The target is gluconokinase from Gluconobacter oxydans.

Target sequence: MTEHETQMGLKPRFLVVMGVSGTGKTTVATGLATRLGWHFQEGDALHPPANVEKMSTGQPLTDADRAPWLALCHDWLREQVKAGHGAVLTCSALKRSYREQLRGDDLPIEFVHIDTSTGELADRLQRREGHFMPASLLPSQLATLEVPGDDEPVIRVSGEKHPDVVLEELIRHFQAED

Starting minibinder: MTEEMRAYYRFKFEVWRAARRGELSEERVVALIRRLAPPSTRLSEEELREAARRTLEEVKLIEKASGFYPYFFRN

Predicted starting complex, target first:
């Protein structure tokens, strides 16, 4: 037996749900974990204390600050792969180098990229869907985003649909592959 | 990092801190938005309540999915 089946008879997968803020990452990721019985980790919760203090005082994180955080995310993913139960991590993972660090030694993780058009994200800001989100946040994240290449293990989904619809589509996708 | 991005991250941190302590409520989130929102992002009273309700729903989803969450914003 090379894989451990989860609820609904699906093979376990190890996912990083990625993308810019406002795309529904949390709803999709927590929905997957709850529906499939996979382990869930909010990536921002893994920041070491020094990073939490910087963010709480409004100081920006540097790449030197991010490196140990990404290592903790990688370690969590490695533990989940070893356990074989299925797992979902939320992480914006906007740069290829961050995604490479999350995979590390070629862990069998897949990135779920919730790709939402600039127009839909602007509409969500106008409708205030979710908590407050500063207007300047979106352009900065889009400028930072290095769209996953075809050589990366990525599943692309449209974030223009409601996150619950995206969730159902992902589950059907996994069912078809299994 | 822009002033708006700093406000957003402070907001996220304070929400999760309150949730971890069992102190999160709609009124708490409303107060956090009023304190932390930059002037350029002023919300109407209705928008403020909707943002707070959606914030609470997101925290509830994370808590349900996480179970025990030993690394939730480690101090």
């Amino acid at each position: 037996m090379t894989e451990h089946e989860t609820q609904m008879g699906l093979k376990p997968r190890f996912l990083v749900v990625m993308g810019v803020s406002g795309t529904g990452k949390t709803t999709v990721a927590t929905g997957l974990a709850t529906r499939l019985g996979w382990h869930f980790q909010e990536g921002d919760a893994l920041h070491p204390p020094a990073n939490v203090e910087k963010m709480s005082t409004g100081q920006p994180l540097t790449d030197a600050d991010r490196a140990p955080w990404l290592a903790l995310c990688h370690d969590w993913l490695r533990e989940q792969v070893k356990a074989g139960h299925g797992a979902v991590l939320t992480c914006s993972a906007l740069k290829r180098s961050y995604r490479e660090q999350l995979r590390g030694d070629d862990l069998p993780i897949e990135f779920v990229h919730i790709d939402t058009s600039t127009g839909e994200l602007a509409d969500r800001l106008q409708r205030r869907e979710g908590h407050f989100m500063p207007a300047s946040l979106l352009p900065s994240q889009l400028a930072t985003l290095e769209v996953p290449g075809d050589d990366e293990p990525v599943i692309r989904v449209s974030g223009e649909k409601h996150p619950d619809v995206v969730l159902e589509e992902l589950i059907r996708h996994f069912q078809a592959e299994d | 990092m822009t002033e708006e991005m700093r406000a957003y991250y402070r907001f996220k941190f304070e929400v999760w801190r309150a949730a971890r302590r069992g102190e999160l409520s709609e009124e708490r989130v409303v107060a956090l938005i009023r304190r932390l929102a930059p002037p350029s992002t002023r919300l109407s009273e209705e928008e403020l309540r909707e943002a707070a309700r959606r914030t609470l729903e997101e925290v509830k989803l994370i808590e349900k999915a996480s179970g025990f969450y030993p690394y939730f914003f480690r101090n």

All structures and binding effects described here are predicted by computer, and none has been measured at the bench.

With R10E, the binder is predicted to bind less avidly than the starting design. Arg10, in the binder's first helix, hydrogen-bonds to the backbone of target Thr57. Glutamate cannot donate such a bond, but the variant has no reliable placement, so the cause is uncertain. The starting design remains the current lead.

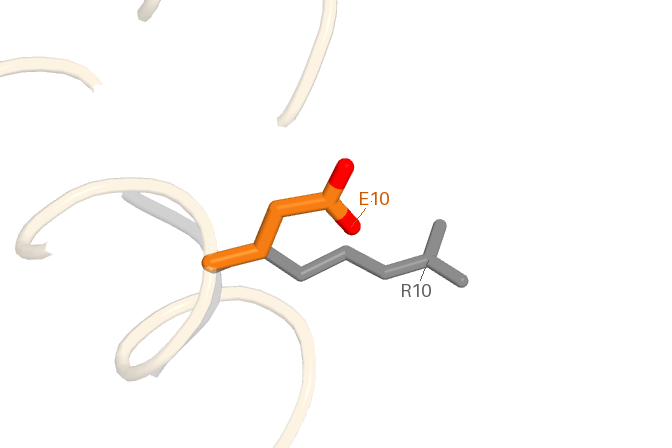
R10E, with the old binder laid onto the new pose, the old side chain gray and the new one orange; target residues, blue in close-ups, are too distant to appear here. In every panel, a dashed line is a polar contact in that particular model; the description keeps to bonds found in a majority of the models.

The L61D substitution is expected to spare affinity. Leu61, in the binder's third helix, rests against target Thr30. The aspartate cannot be placed with confidence, but its tolerance suggests that leucine is dispensable. Neutral changes like this are not carried forward.

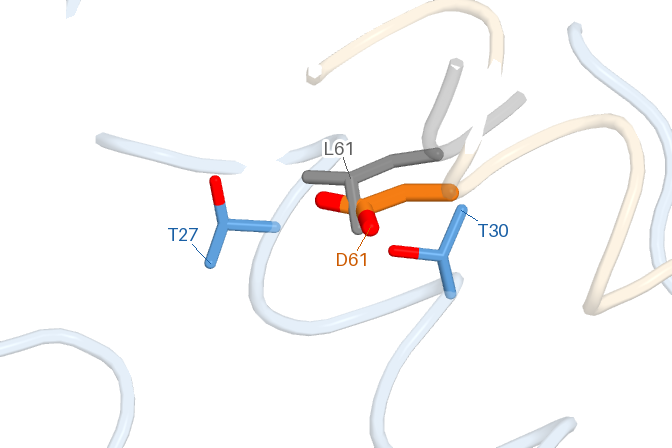
L61D beside target Thr27 and Thr30.

Summary for Y8Q+F11Y: a predicted setback. In the binder's first helix, Tyr8 lies against target Pro134 and Leu137, and Phe11 against target Phe132. Both substitutions add polarity opposite a hydrophobic patch, a plausible cost, though the new geometry is uncertain and neither can be blamed alone.

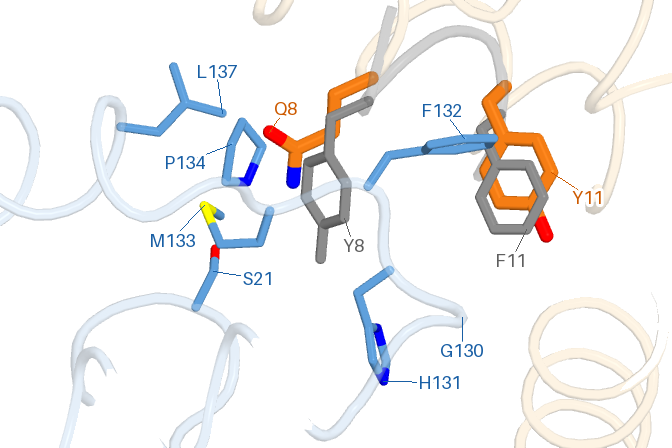
Y8Q+F11Y with target residues including Phe132, Pro134 and Leu137.

With T55N+Y71L, the modelled binder may well bind less avidly. Binder Thr55, in the third helix, only grazes target His131, while the binder's loop residue Tyr71 meets target Leu46. Losing the aromatic ring might matter, but no dependable structure emerges to explain the decline.

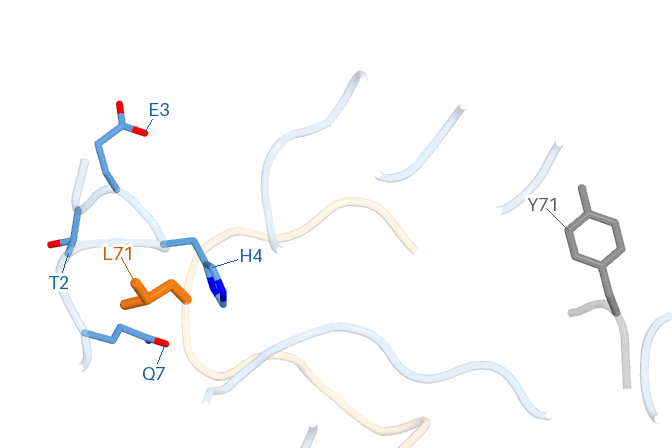
Y71L, with the old binder laid onto the new pose, near target Thr2, Glu3, His4 and Gln7.

The R54N substitution leaves predicted affinity about the same. Arg54, in the binder's third helix, leans on target Gly130, whereas the shorter asparagine hydrogen-bonds to the backbone of target Arg128. The binder shifts, gaining contacts with target Ser21 and Ser140 and losing others with Ser56 and Leu46, apparently an even trade.

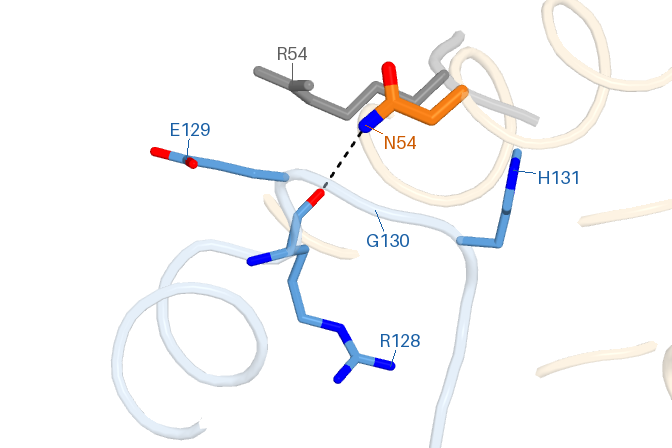
R54N beside the target stretch from Arg128 to His131.

Summary for E50Q+Y71W: a neutral change in the predictions. Binder position 50, in the third helix, only skims the target before and after. The binder's larger Trp71 keeps target Leu46 and also reaches Leu72, but the pose moves and binder Tyr8 leaves target Leu137, perhaps offsetting the added packing.

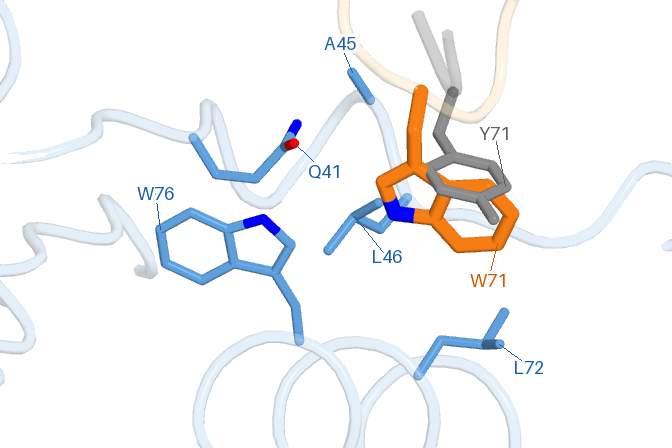
Y71W with target residues including Leu46, Leu72 and Trp76.

With R10Y+L61S, the binder is expected to bind much as before. The pair replaces the arginine that bonds to target Thr57 and the leucine that touches target Thr30. The new contacts are unresolved, but neither original side chain seems essential, so the R10E setback may owe more to the added negative charge than to the lost bond.

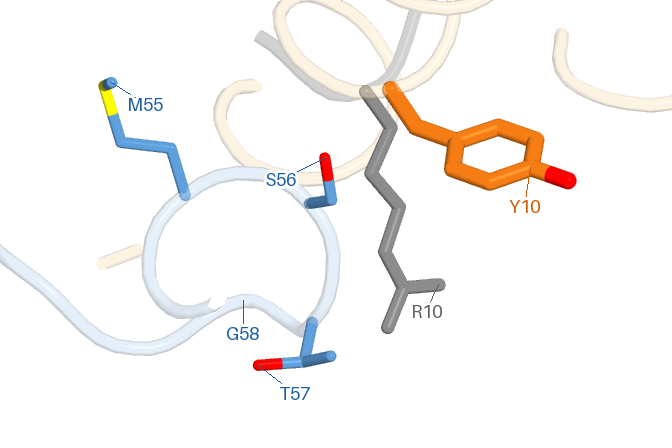
R10Y beside target Met55, Ser56, Thr57 and Gly58.

The L43Q+A65W pair compromises predicted affinity. The binder's loop residue Leu43 contacts target Arg128, and its Ala65, in the third helix, nestles against target Thr30 and Phe40. Tryptophan may not fit where a methyl group sits, although this round gives no trustworthy pose and cannot separate the substitutions.

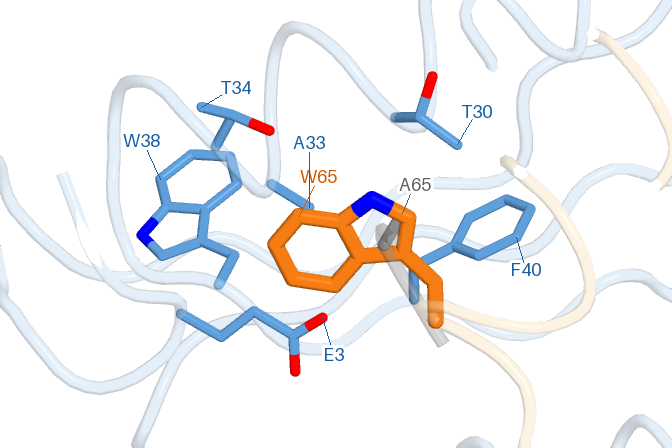
A65W with target residues including Thr30, Thr34 and Phe40.

Summary for M5E+T55V: computed to be neutral. In the binder's first helix, Glu5 touches target Leu137 as methionine did, presumably through its methylene groups, while binder Val55 gives up a faint contact with target His131. The pose shifts and contacts are exchanged elsewhere. The starting design is still the current lead.

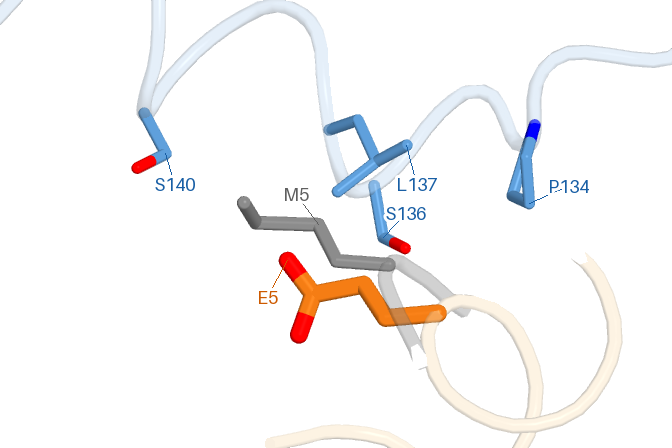
M5E beside target Pro134, Ser136, Leu137 and Ser140.

With W16R+R54F, the binder is predicted to bind more avidly, and this becomes the current lead. Trp16, in the binder's first helix, has no stable partner on the target, but arginine forms salt bridges with target Glu42 and Asp44, bringing positive charge to an acidic patch. Binder Phe54 spreads across target Glu129, Gly130 and His131, where arginine met only Gly130. From this round alone, either could supply the gain.

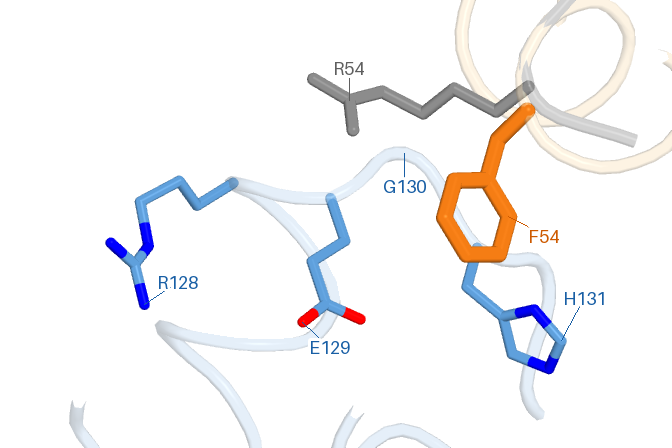
R54F beside target Arg128, Glu129, Gly130 and His131.

The E45D+F54R pair is computed to preserve the new lead's affinity. Binder position 45, in the third helix, makes no lasting target contact either way. The restored binder Arg54 hydrogen-bonds to target His131 and the Glu129 backbone in a shifted pose. Since the ring can go at little cost, Arg16 looks the likelier source of the previous gain. The current lead keeps Phe54.

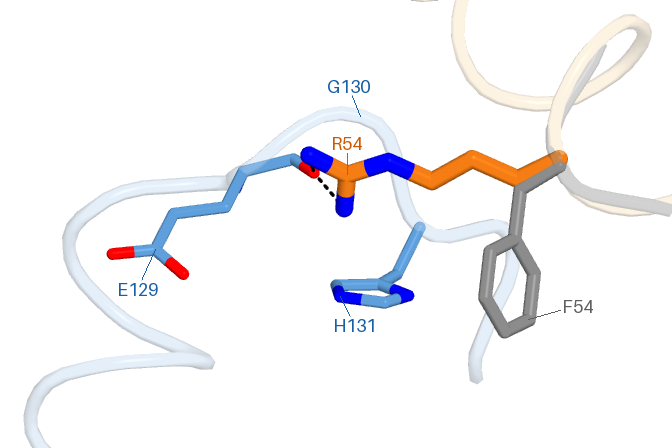
F54R beside target Glu129, Gly130 and His131.

Summary for A37F+E58Q: no real predicted change. In a binder loop, Phe37 extends alanine's contact with target Phe132 to Pro134. In the third helix, binder Gln58 still lies against target Thr26, but its hydrogen bond moves from that residue to Thr27. Glutamate's charge appears unnecessary here, and the extra ring brings no evident benefit.

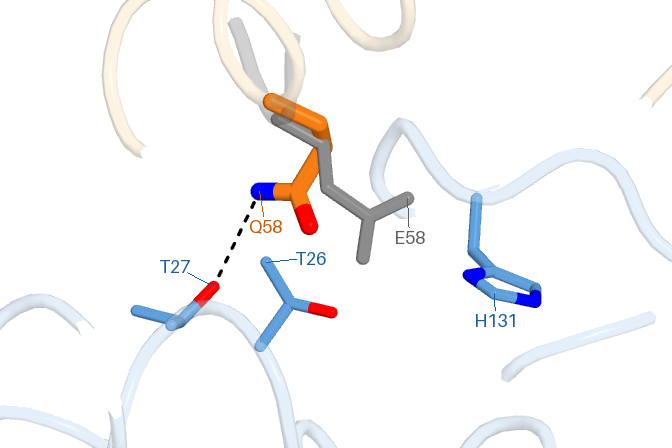
E58Q beside target Thr26, Thr27 and His131.

With M1Q+F72W, the modelled binder may well bind just as before. Near the binder's two ends, Gln1 loosens methionine's contact with target Pro60, while Trp72 settles against target Glu42 and Ala45, where phenylalanine only brushed Ala45. The loss and gain may cancel.

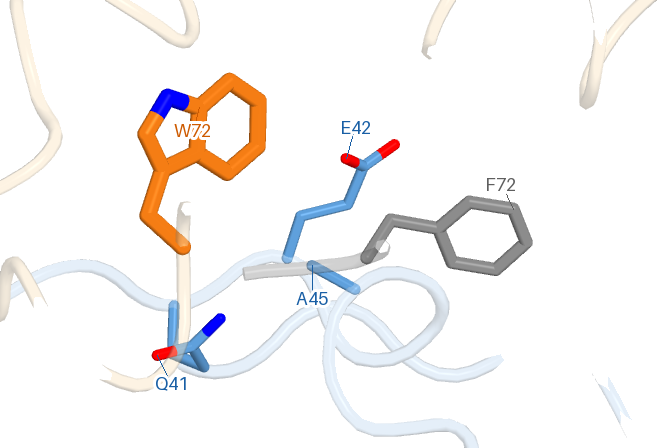
F72W, with the old binder laid onto the new pose, near target Gln41, Glu42 and Ala45.

The A65Y substitution severely compromises predicted affinity. Binder Ala65 sits against target Thr30 and Phe40, and with tyrosine there the complex cannot be modelled convincingly. This isolates position 65 and, with the earlier tryptophan result, suggests that the helix approaches the target too closely to admit a large ring.

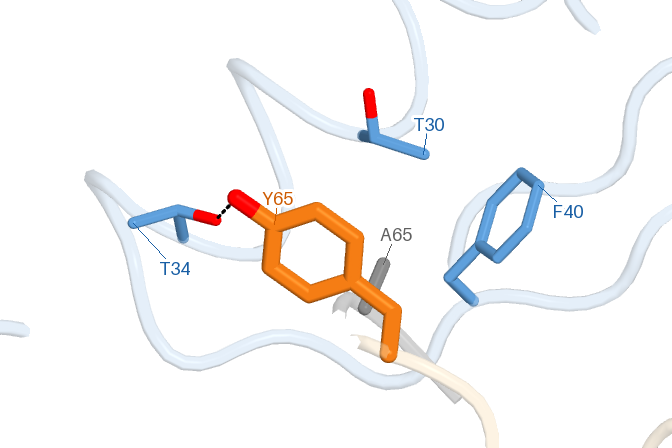
A65Y beside target Thr30, Thr34 and Phe40.

Summary for F54T+F73L: neutral, as modelled. Binder Thr54 keeps only target Gly130 among the ring's partners, and binder loop position 73 has no consistent contact on either side of this comparison. The pose shifts and binder Arg16 loses its bridge to target Glu42, so neither that particular bridge nor the ring seems indispensable.

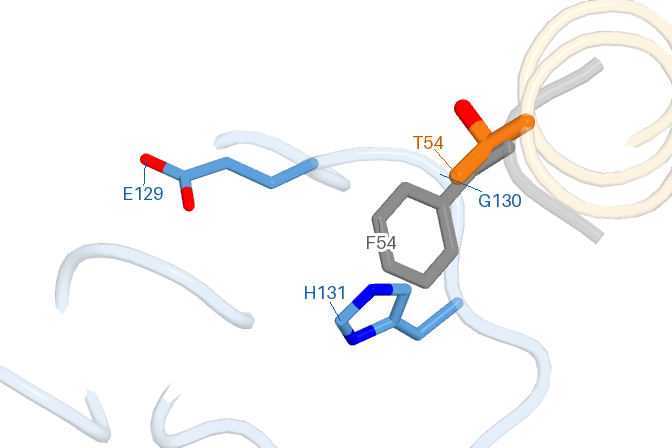
F54T beside target Glu129, Gly130 and His131.

With M5E+R16W, the binder is expected to bind less avidly. Binder Glu5 retains target Leu137 and adds a hydrogen bond to Ser140. In a shifted pose, binder Trp16 lies against target Glu42, Asp44 and Ala45, but cannot form arginine's salt bridges. As M5E was tolerated earlier, the lost charge pairing is the more probable cause.

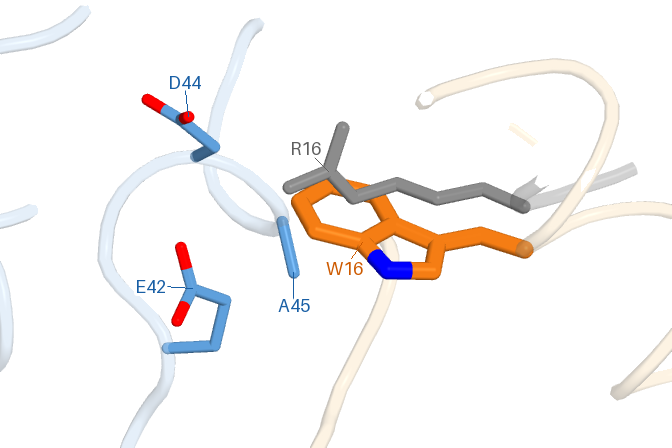
R16W beside target Glu42, Asp44 and Ala45.

The M5E+T41M pair boosts predicted affinity, and both substitutions join the current lead. Binder Glu5 again touches target Leu137 and bonds to Ser140. In a binder loop, Met41 covers target Phe132 and Pro134, where threonine reached only Phe132. A longer, nonpolar side chain suits this patch and may explain the gain, though T41M is not tested alone.

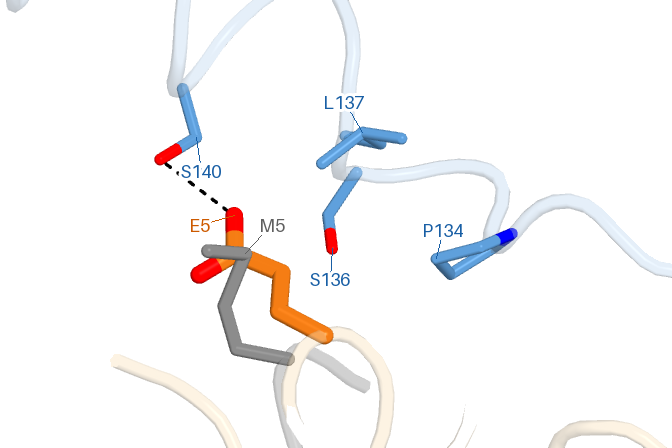
M5E with target Pro134, Ser136, Leu137 and Ser140.

Summary for Y8M+Y71S: a computed setback. Binder Met8 keeps tyrosine's partners, target Phe132, Met133, Pro134 and Leu137, while binder position 71 trades packing against target Trp76 for a hydrogen bond to Gln41. Binder Ala37 also loses target Phe132. Broad rings may fill these sites better, but the contacts do not show which substitution is responsible.

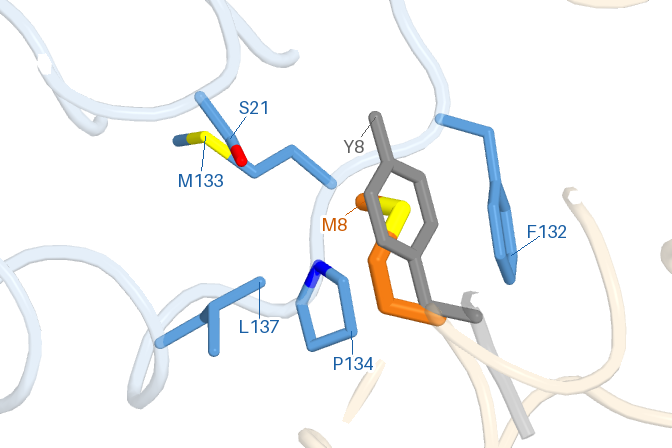
Y8M beside target Ser21, Phe132, Met133, Pro134 and Leu137.

With R10L, the binder is predicted to bind slightly more avidly, and the substitution is kept. In the current lead, binder Arg10 touches target Ser56 and bonds to its backbone. Leucine gives up that bond but lies against both Ser56 and Met55 of the target, and binder Lys64 gains contact with target Thr34. Nonpolar packing against methionine may account for the small advantage.

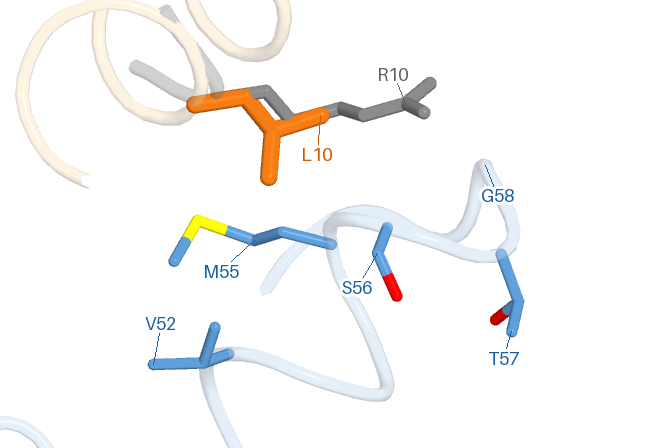
R10L with target residues including Val52, Met55 and Ser56.

The best design overall carries M5E+R10L+W16R+T41M+R54F. It is predicted to bind far better than the start, with moderate confidence in the modelled interface.

Final sequence: MTEEERAYYLFKFEVRRAARRGELSEERVVALIRRLAPPSMRLSEEELREAARFTLEEVKLIEKASGFYPYFFRN

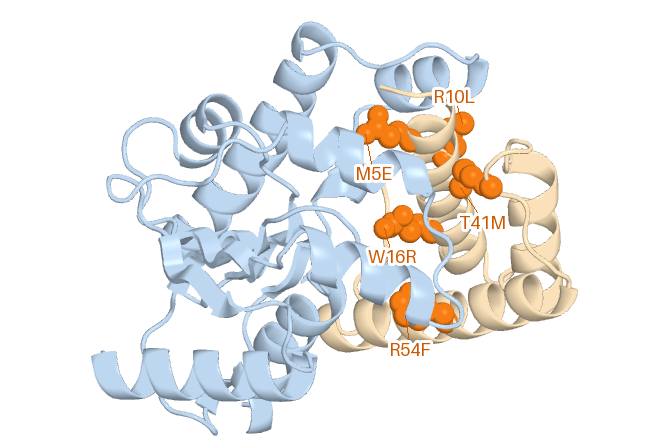
The whole final complex, with the target pale blue, the binder pale orange and the side chains that differ from the start as orange spheres.

The predictions favor a binder that covers the target's hydrophobic patch of Phe132, Met133, Pro134 and Leu137 with aromatic and nonpolar side chains. Binder Tyr8, Phe11, Ile33, Ala37, Met41 and Leu43 do this, with Glu5 accepted alongside. They also favor arginine at binder position 16, opposite target Glu42 and Asp44, and more weakly leucine at position 10, against target Met55 and Ser56.

Along the binder's third helix, Glu58, Leu61, Ile62 and Ala65 meet the target surface formed by Thr26, Thr30 and Phe40, and the clearest preference is for a small residue at 65. Binder positions 54 and 61 accept varied side chains, and 58 accepts glutamine. The changes to avoid, by these predictions, are a bulky ring at binder position 65, glutamate at 10 and loss of the positive charge at 16. Removing the aromatic rings at 8 and 71 also looks unfavorable, although the evidence there, as at 16, comes only from paired substitutions.